# Variants of a nanobody against a bacterial MbtH domain protein

Target, an MbtH domain protein: MDELVQRLSEGKHPVEVGLRPEKTVTAFKESIDRGYVYIKFTQTRGGTELGVQLDEKACNFQTTNFEQATGTAHIEGDLTLNYVKVRCIADINLPTLTGEGNLEPVTEVTVA

Starting nanobody, numbered sequentially along the chain: QVQLVESGGGVVQPGRSLRLSCAASGFTSSIPAMGWYRQAPGKQRELVASIFSIDGYTNYADSVKGRFTISRDNSKNTMYLQMNSLKPEDTAVYYCATSESNALREEVDYHWGQGTQVTVSS

This is the structural model for those sequences.
């Protein structure tokens, strides 16, 4: 398995949200509404920025207030990184648009 | 066979502009992420600009923000780097890079072009 995928799958890692033109909660809400967010793992050499296709059913915004920019957003979604299908899981603090995240390799289900 | 061909490099005076092109061929599907890297003599290769294909999300190195613009022409499978207000420190070999990952930056596997020289001097 790819070393970067393995490293980011072990434990929790600092992340930040990739947004343009400016890093704002409004822009973050808009990318969630489009179903696609950018998550940057900041501890790798030069950072690793991922385009994540959100799994709306797995996301949780019960403690999130986008209008007040408070709380935490739980996001989950899918991508391919270095030829490995992975799930990206992140908890983002709205006041800072930073948080913690990890990858999970998508394993093939074997039917016995 | 994936091939990336850069063009548009040259020798220019400070303050002038160049437009780099990267023509991509040999791909069997759309390319999710593309970028430009540069390497000056004696330095490590550094990211200059990147673009994701799904929504055109872009990133720039701080040293080029406001001066360089990355764009993509999906109809021609071609990426561009418009370089304005060029400075001597922009002198480098510029490499086109593409990834089949929906990811960019260091440690992502890329296909690389052969590079095009950009020299900014009086």
């Amino acid at each position: 398995m790819d070393e970067l995928v393995q490293r980011l799958s072990e434990g929790k890692h600092p992340v930040e949200v990739g947004l343009r033109p400016e890093k704002t909660v409004t822009a973050f809400k808009e990318s969630i509404d489009r179903g696609y967010v950018y998550i940057k793992f900041t501890q790798t050499r030069g950072g690793t920025e991922l385009g994540v296709q959100l799994d709306e059913k797995a996301c949780n915004f019960q403690t999130t207030n986008f209008e007040q920019a408070t709380g935490t957003a739980h996001i989950e979604g899918d991508l391919t990184l270095n030829y490995v299908k992975v799930r990206c899981i992140a908890d983002i603090n709205l006041p800072t648009l930073t948080g913690e995240g990890n990858l999970e390799p998508v394993t093939e289900v074997t039917v016995a | 066979q994936v091939q990336l061909v850069e063009s548009g490099g040259g020798v220019v005076q400070p303050g002038r502009s160049l437009r780099l092109s990267c023509a991509a061929s040999g791909f069997t599907s759309s390319i999710p992420a593309m970028g430009w890297y540069r390497q000056a003599p004696g330095k490590q290769r550094e990211l200059v600009a990147s673009i994701f294909s799904i929504d055109g999300y872009t990133n720039y190195a701080d040293s080029v923000k406001g001066r360089f613009t990355i764009s993509r022409d999906n109809s021609k499978n071609t990426m561009y780097l418009q370089m304005n207000s060029l400075k001597p420190e922009d002198t480098a070999v510029y490499y086109c890079a593409t990834s089949e990952s929906n990811a960019l930056r260091e440690e992502v596997d890329y296909h690389w072009g052969q590079g095009t020289q950009v020299t900014v001097s009086s």

Nothing was measured at the bench; all structures and effects on binding are a model's predictions.

## Round 1: Leu104 to Tyr and Asp109 to Tyr

Changing Leu104 to Tyr and Asp109 to Tyr, both in the binder's CDR3, reduced predicted binding. Leu104 had made a backbone-to-backbone hydrogen bond with target Glu49. Asp109 had rested against target Asn82 and bonded to it through its own backbone, close to the like charge of target Asp2. The variant could not be placed reliably, and neither tyrosine could be blamed individually. The starting design remained the parent sequence.

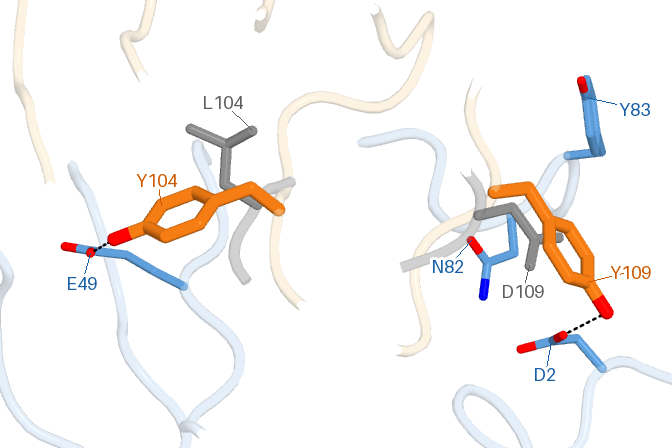
Leu104 to Tyr and Asp109 to Tyr, with old side chains in gray, new ones in orange, and target Asp2, Glu49, Asn82 and Tyr83 in blue. In every panel, a dashed line is a polar contact in that particular model; only those that persist from model to model count as bonds in the text.

## Round 2: Asp109 to Arg

Predicted binding was reduced when binder Asp109 alone became Arg. Reversing the charge near target Asp2 looked reasonable on paper, but it left the binding mode uncertain. A long, flexible cation may have fitted against target Asn82 less well than the compact aspartate.

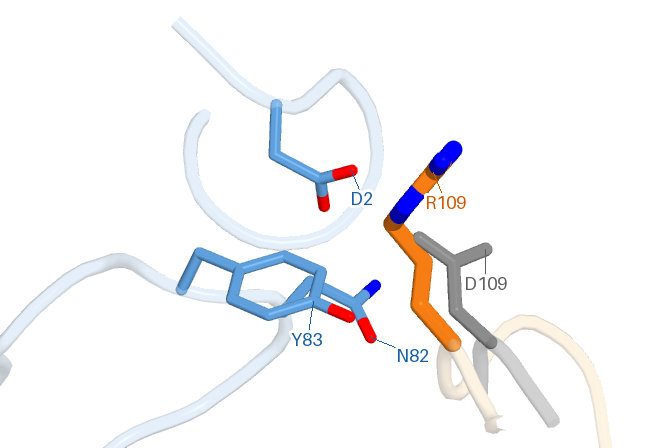
Asp109 to Arg, with target Asp2, Asn82 and Tyr83.

## Round 3: Asp55 to Gly

In the binder's CDR2, Asp55 to Gly reduced predicted binding. The aspartate had leaned on target Tyr38 and hydrogen-bonded to it, whereas the variant gave no dependable complex. Glycine has no side chain to offer the tyrosine, and it may also have loosened the loop.

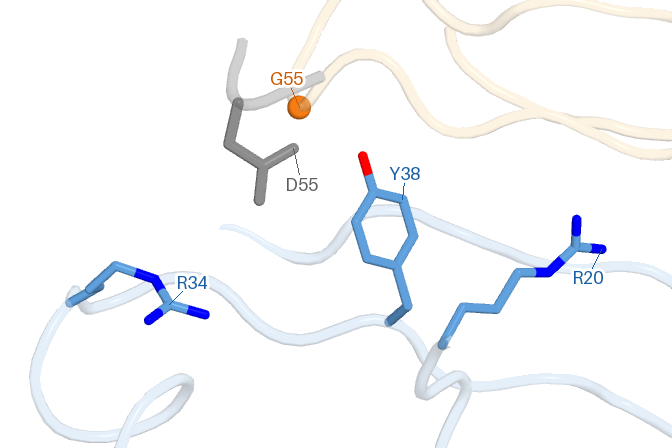
Asp55 to Gly, with target Arg20, Arg34 and Tyr38.

## Round 4: Tyr57 to His

The CDR2 replacement Tyr57 to His reduced predicted binding. The tyrosine had lain across target Gly18, Leu19, Arg20, Tyr38 and Glu49, with a hydrogen bond to the glutamate. Where the histidine sat was unclear, but its smaller ring probably could not both cover that patch and reach the same partner.

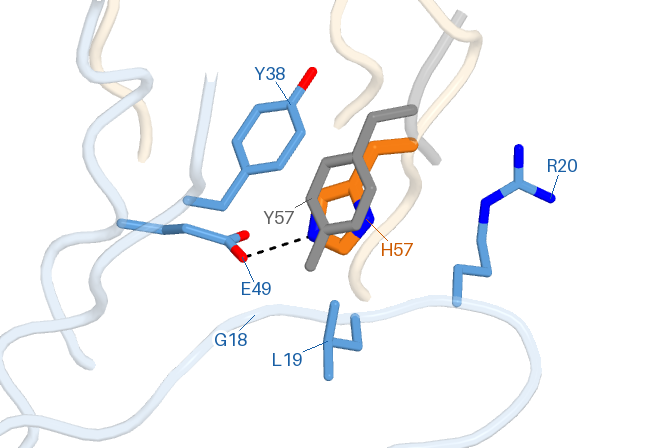
Tyr57 to His, with target Gly18, Leu19, Arg20, Tyr38 and Glu49.

## Round 5: Phe52 to Tyr

With Phe52 to Tyr, also in CDR2, predicted binding was reduced. The phenyl ring had sat against Tyr38 on a target strand. Although tyrosine kept the ring, the model no longer settled on an arrangement, so the added hydroxyl may have been awkward to accommodate.

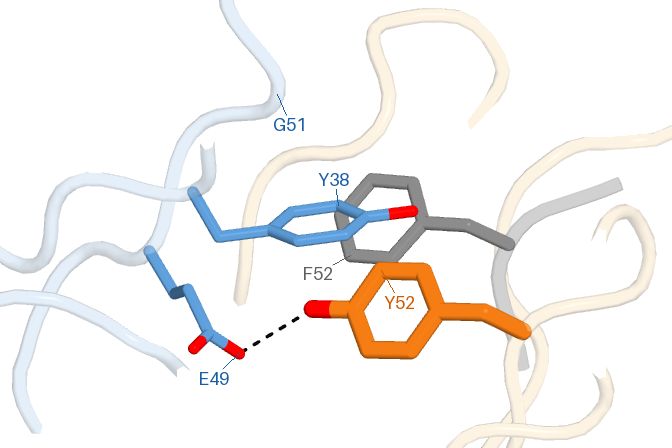
Phe52 to Tyr, with target Tyr38, Glu49 and Gly51.

## Round 6: Phe52 to Asn

Binder Phe52 to Asn reduced predicted binding. No trustworthy contacts emerged, but a short polar amide would be a poor substitute for a ring against target Tyr38. Together with the previous round, this suggested a preference for a nonpolar aromatic side chain.

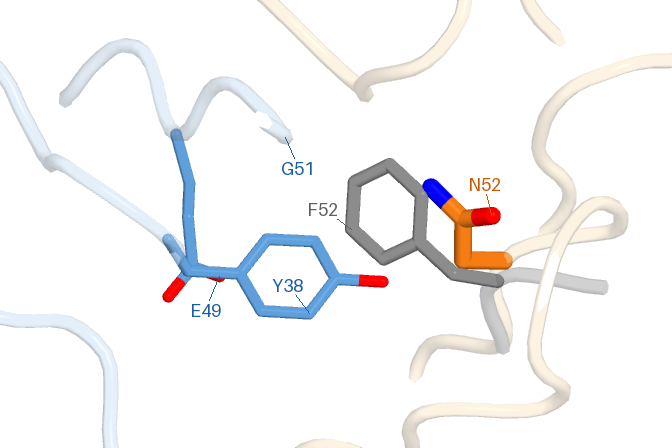
Phe52 to Asn, with target Tyr38, Glu49 and Gly51.

## Round 7: Asn102 to Val and Asp109 to Pro

Made together in CDR3, Asn102 to Val and Asp109 to Pro reduced predicted binding. Asn102 had bridged target strands through backbone hydrogen bonds with Gly51 and Thr80, while touching target Leu79 and bonding to target Tyr36. The variant's placement was doubtful. Branched valine might have disturbed that bridge, and proline might have constrained the backbone that met target Asn82, but the two effects could not be separated.

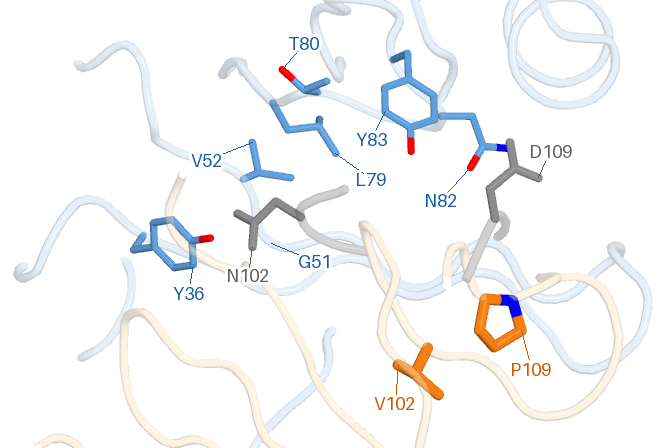
Asn102 to Val and Asp109 to Pro, laid onto the parent's pose, with target residues including Tyr36, Gly51, Thr80 and Asn82.

## Round 8: Asp109 to Asn

Predicted binding was reduced by binder Asp109 to Asn. The amide preserved the shape that had fitted against target Asn82 and removed the negative charge near target Asp2, yet the complex became poorly defined. The carboxylate seemed to matter in a way the contacts did not explain.

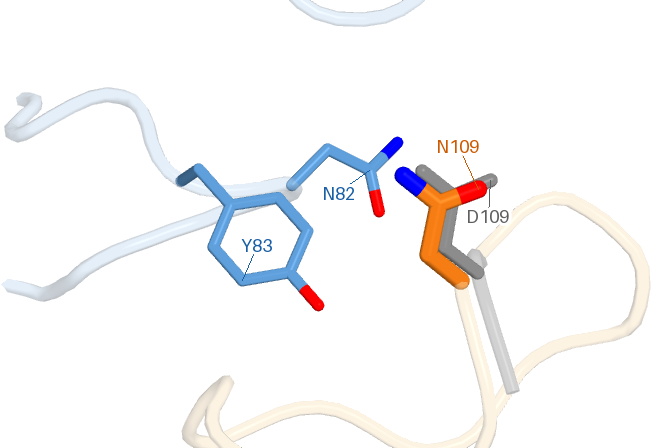
Asp109 to Asn, with target Asn82 and Tyr83.

## Round 9: Leu104 to Thr

Leu104 to Thr in CDR3 improved predicted binding. Both residues made the same main-chain hydrogen bond with target Glu49, so no new contact at this position accounted for the gain. Threonine is beta-branched and favors an extended backbone, which may have suited pairing with the target strand. This variant became the parent sequence.

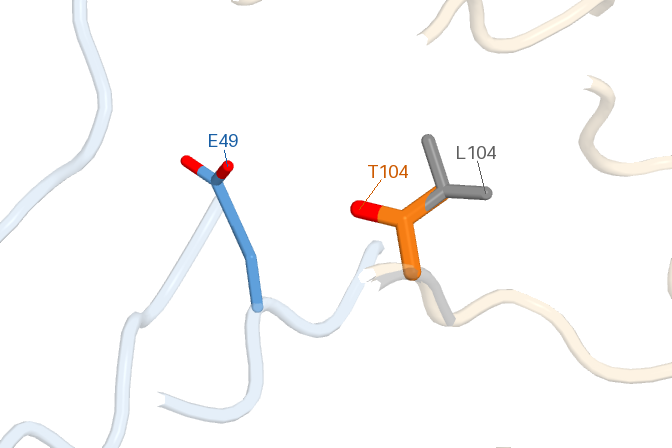
Leu104 to Thr, with target Glu49.

## Round 10: Asp55 to Ser

On the new parent sequence, Asp55 to Ser greatly reduced predicted binding. Aspartate's hydrogen bond and packing with target Tyr38 gave way to an interface too uncertain to read. Serine can form hydrogen bonds, but like glycine it lacks aspartate's reach and charge, either of which may have been needed.

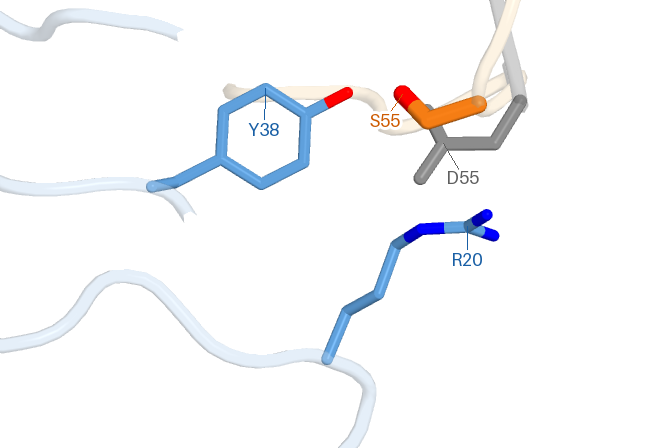
Asp55 to Ser, superimposed on the parent's pose, with target Arg20 and Tyr38.

## Round 11: Arg105 to Gly and Glu106 to Gln

The CDR3 pair Arg105 to Gly and Glu106 to Gln greatly improved predicted binding. In the parent sequence, Arg105 had pressed against target Gly47 and the similarly charged Lys40, without the salt bridge to target Glu49 seen in the starting design. Glu106 had lain against target Arg45 and Gly46. Afterward, Gly105 only grazed target Gly47, and Gln106 just brushed target Arg45 and Gly47.

The gain therefore came with lighter contact at these positions. Relief of charge repulsion was one plausible cause, and a backbone freer to turn was another, but neither replacement was tested alone. Both joined Thr104 in the parent sequence.

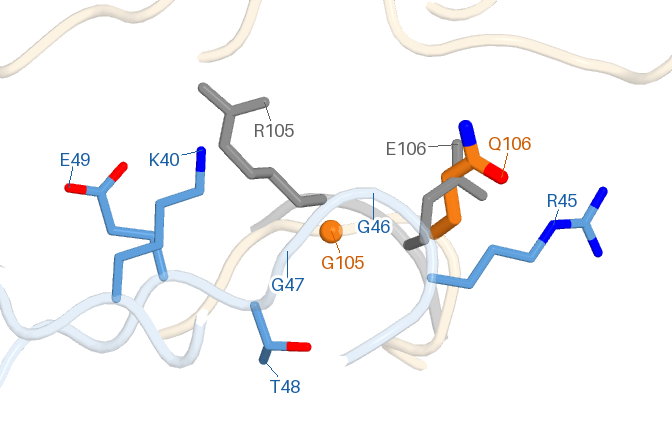
Arg105 to Gly and Glu106 to Gln, with target Lys40 and the stretch from Arg45 to Glu49.

## Round 12: Asp109 to Lys

Binder Asp109 to Lys sharply reduced predicted binding. By now the aspartate nestled against both Asn82 and Tyr83 of the target and kept its backbone bond to Asn82. The lysine variant had no convincing orientation; its length or its charge may have been incompatible with that fit.

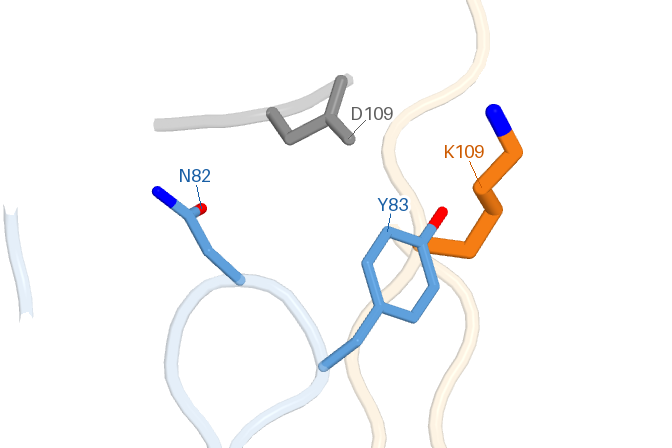
Asp109 to Lys, overlaid on the parent's pose, with target Asn82 and Tyr83.

## Round 13: Asp109 to Arg

When Asp109 to Arg was made in the current parent sequence, predicted binding was greatly reduced. Contacts with target Asn82 and Tyr83 could no longer be assigned. Arginine had now fared poorly in two backgrounds, and the lysine and asparagine results also pointed toward a short acidic residue here.

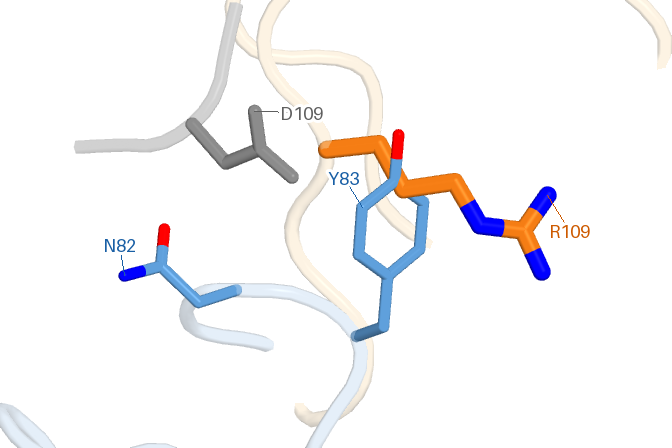
Asp109 to Arg, laid onto the parent's pose, with target Asn82 and Tyr83.

## Round 14: Asn102 to Asp

Predicted binding was strongly reduced by Asn102 to Asp in CDR3. Besides pairing its backbone with target Gly51 and Thr80, the asparagine had contacted target Leu79 and made a further hydrogen bond to the Thr80 backbone. The new geometry was unresolved. Aspartate lacks the amide's hydrogen-bond donor, as did valine earlier, and its charge may have been costly beside a leucine.

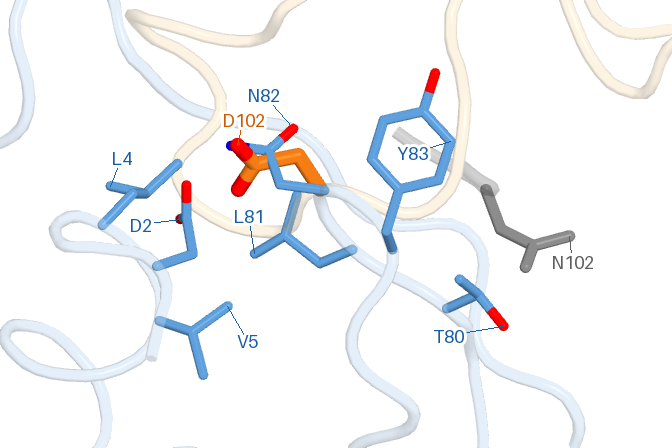
Asn102 to Asp, superimposed on the parent's pose, with target residues including Asp2, Thr80, Leu81 and Asn82.

## Round 15: Thr104 to Ile

Changing binder Thr104 to Ile improved predicted binding. The backbone bond with target Glu49 persisted, so the local contacts again offered no explanation. Isoleucine shares threonine's beta branch, which leucine and tyrosine lack, suggesting that shape mattered more than the hydroxyl. Ile104 was carried into the parent sequence.

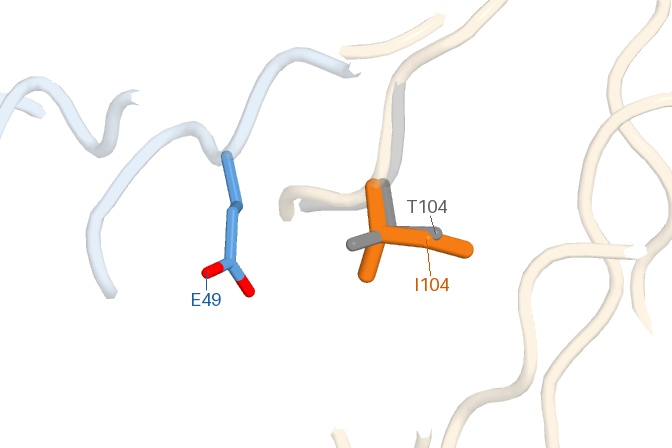
Thr104 to Ile, with target Glu49.

## Round 16: Phe52 to Gln

In CDR2, Phe52 to Gln greatly reduced predicted binding. Glutamine still lay against target Tyr38, but hydrogen bonds disappeared elsewhere: from binder Tyr57 to the target Leu19 backbone, from binder Asn59 to target Glu49, and from binder Gln106 to target Arg45. The phenyl ring probably helped to seat the wider interface, consistent with the tyrosine and asparagine results.

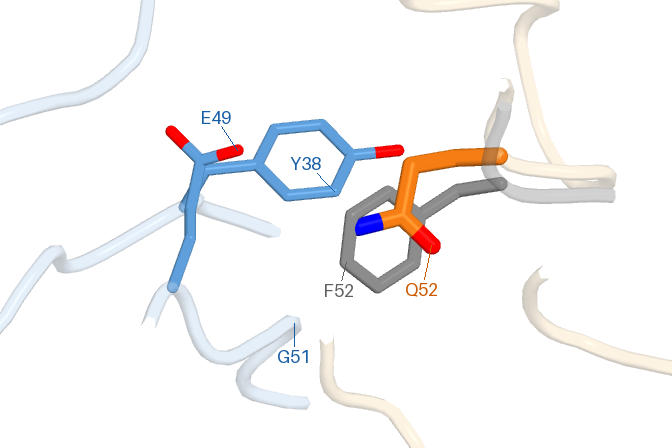
Phe52 to Gln, with target Tyr38, Glu49 and Gly51.

## Leu104 to Ile, Arg105 to Gly and Glu106 to Gln

The best design was that of round 15, which carried these three replacements. Its predicted binding was greatly improved over the start, and its interface was modelled with confidence.

Final sequence: QVQLVESGGGVVQPGRSLRLSCAASGFTSSIPAMGWYRQAPGKQRELVASIFSIDGYTNYADSVKGRFTISRDNSKNTMYLQMNSLKPEDTAVYYCATSESNAIGQEVDYHWGQGTQVTVSS

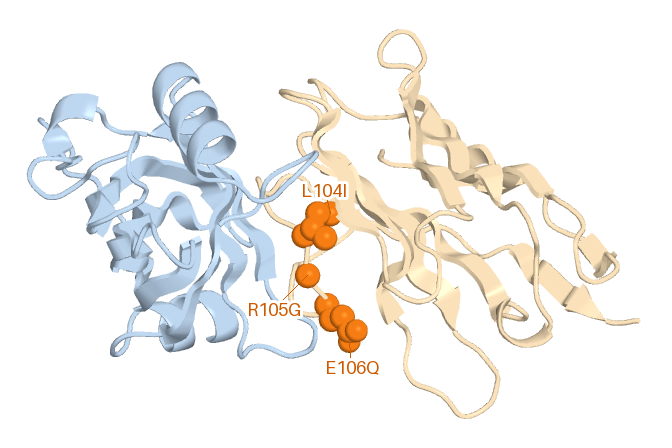
The whole final complex, with the target in pale blue, the binder in pale orange and the side chains that differ from the start as orange spheres.

## What this target wants from a binder

In CDR2, the predictions favored a cluster around target Tyr38: a nonpolar ring at Phe52, a carboxylate at Asp55 and a large hydrogen-bonding aromatic at Tyr57. Smaller residues at any of these positions, or a hydroxyl on Phe52, were disfavored.

In CDR3, they favored a neutral amide at Asn102, bridging the target strands, and a beta-branched residue, preferably isoleucine, at 104. Gly105 with Gln106 was preferred to the charged pair near target Lys40 and Arg45. Binder Glu100, Ser101 and Glu107 also carried contacts, including a salt bridge from Glu107 to target Arg7, but were never varied. The predictions argued against an acid at binder position 102 and against giving up the short acid at 109, beside target Asn82 and Tyr83, even for its closely matched amide.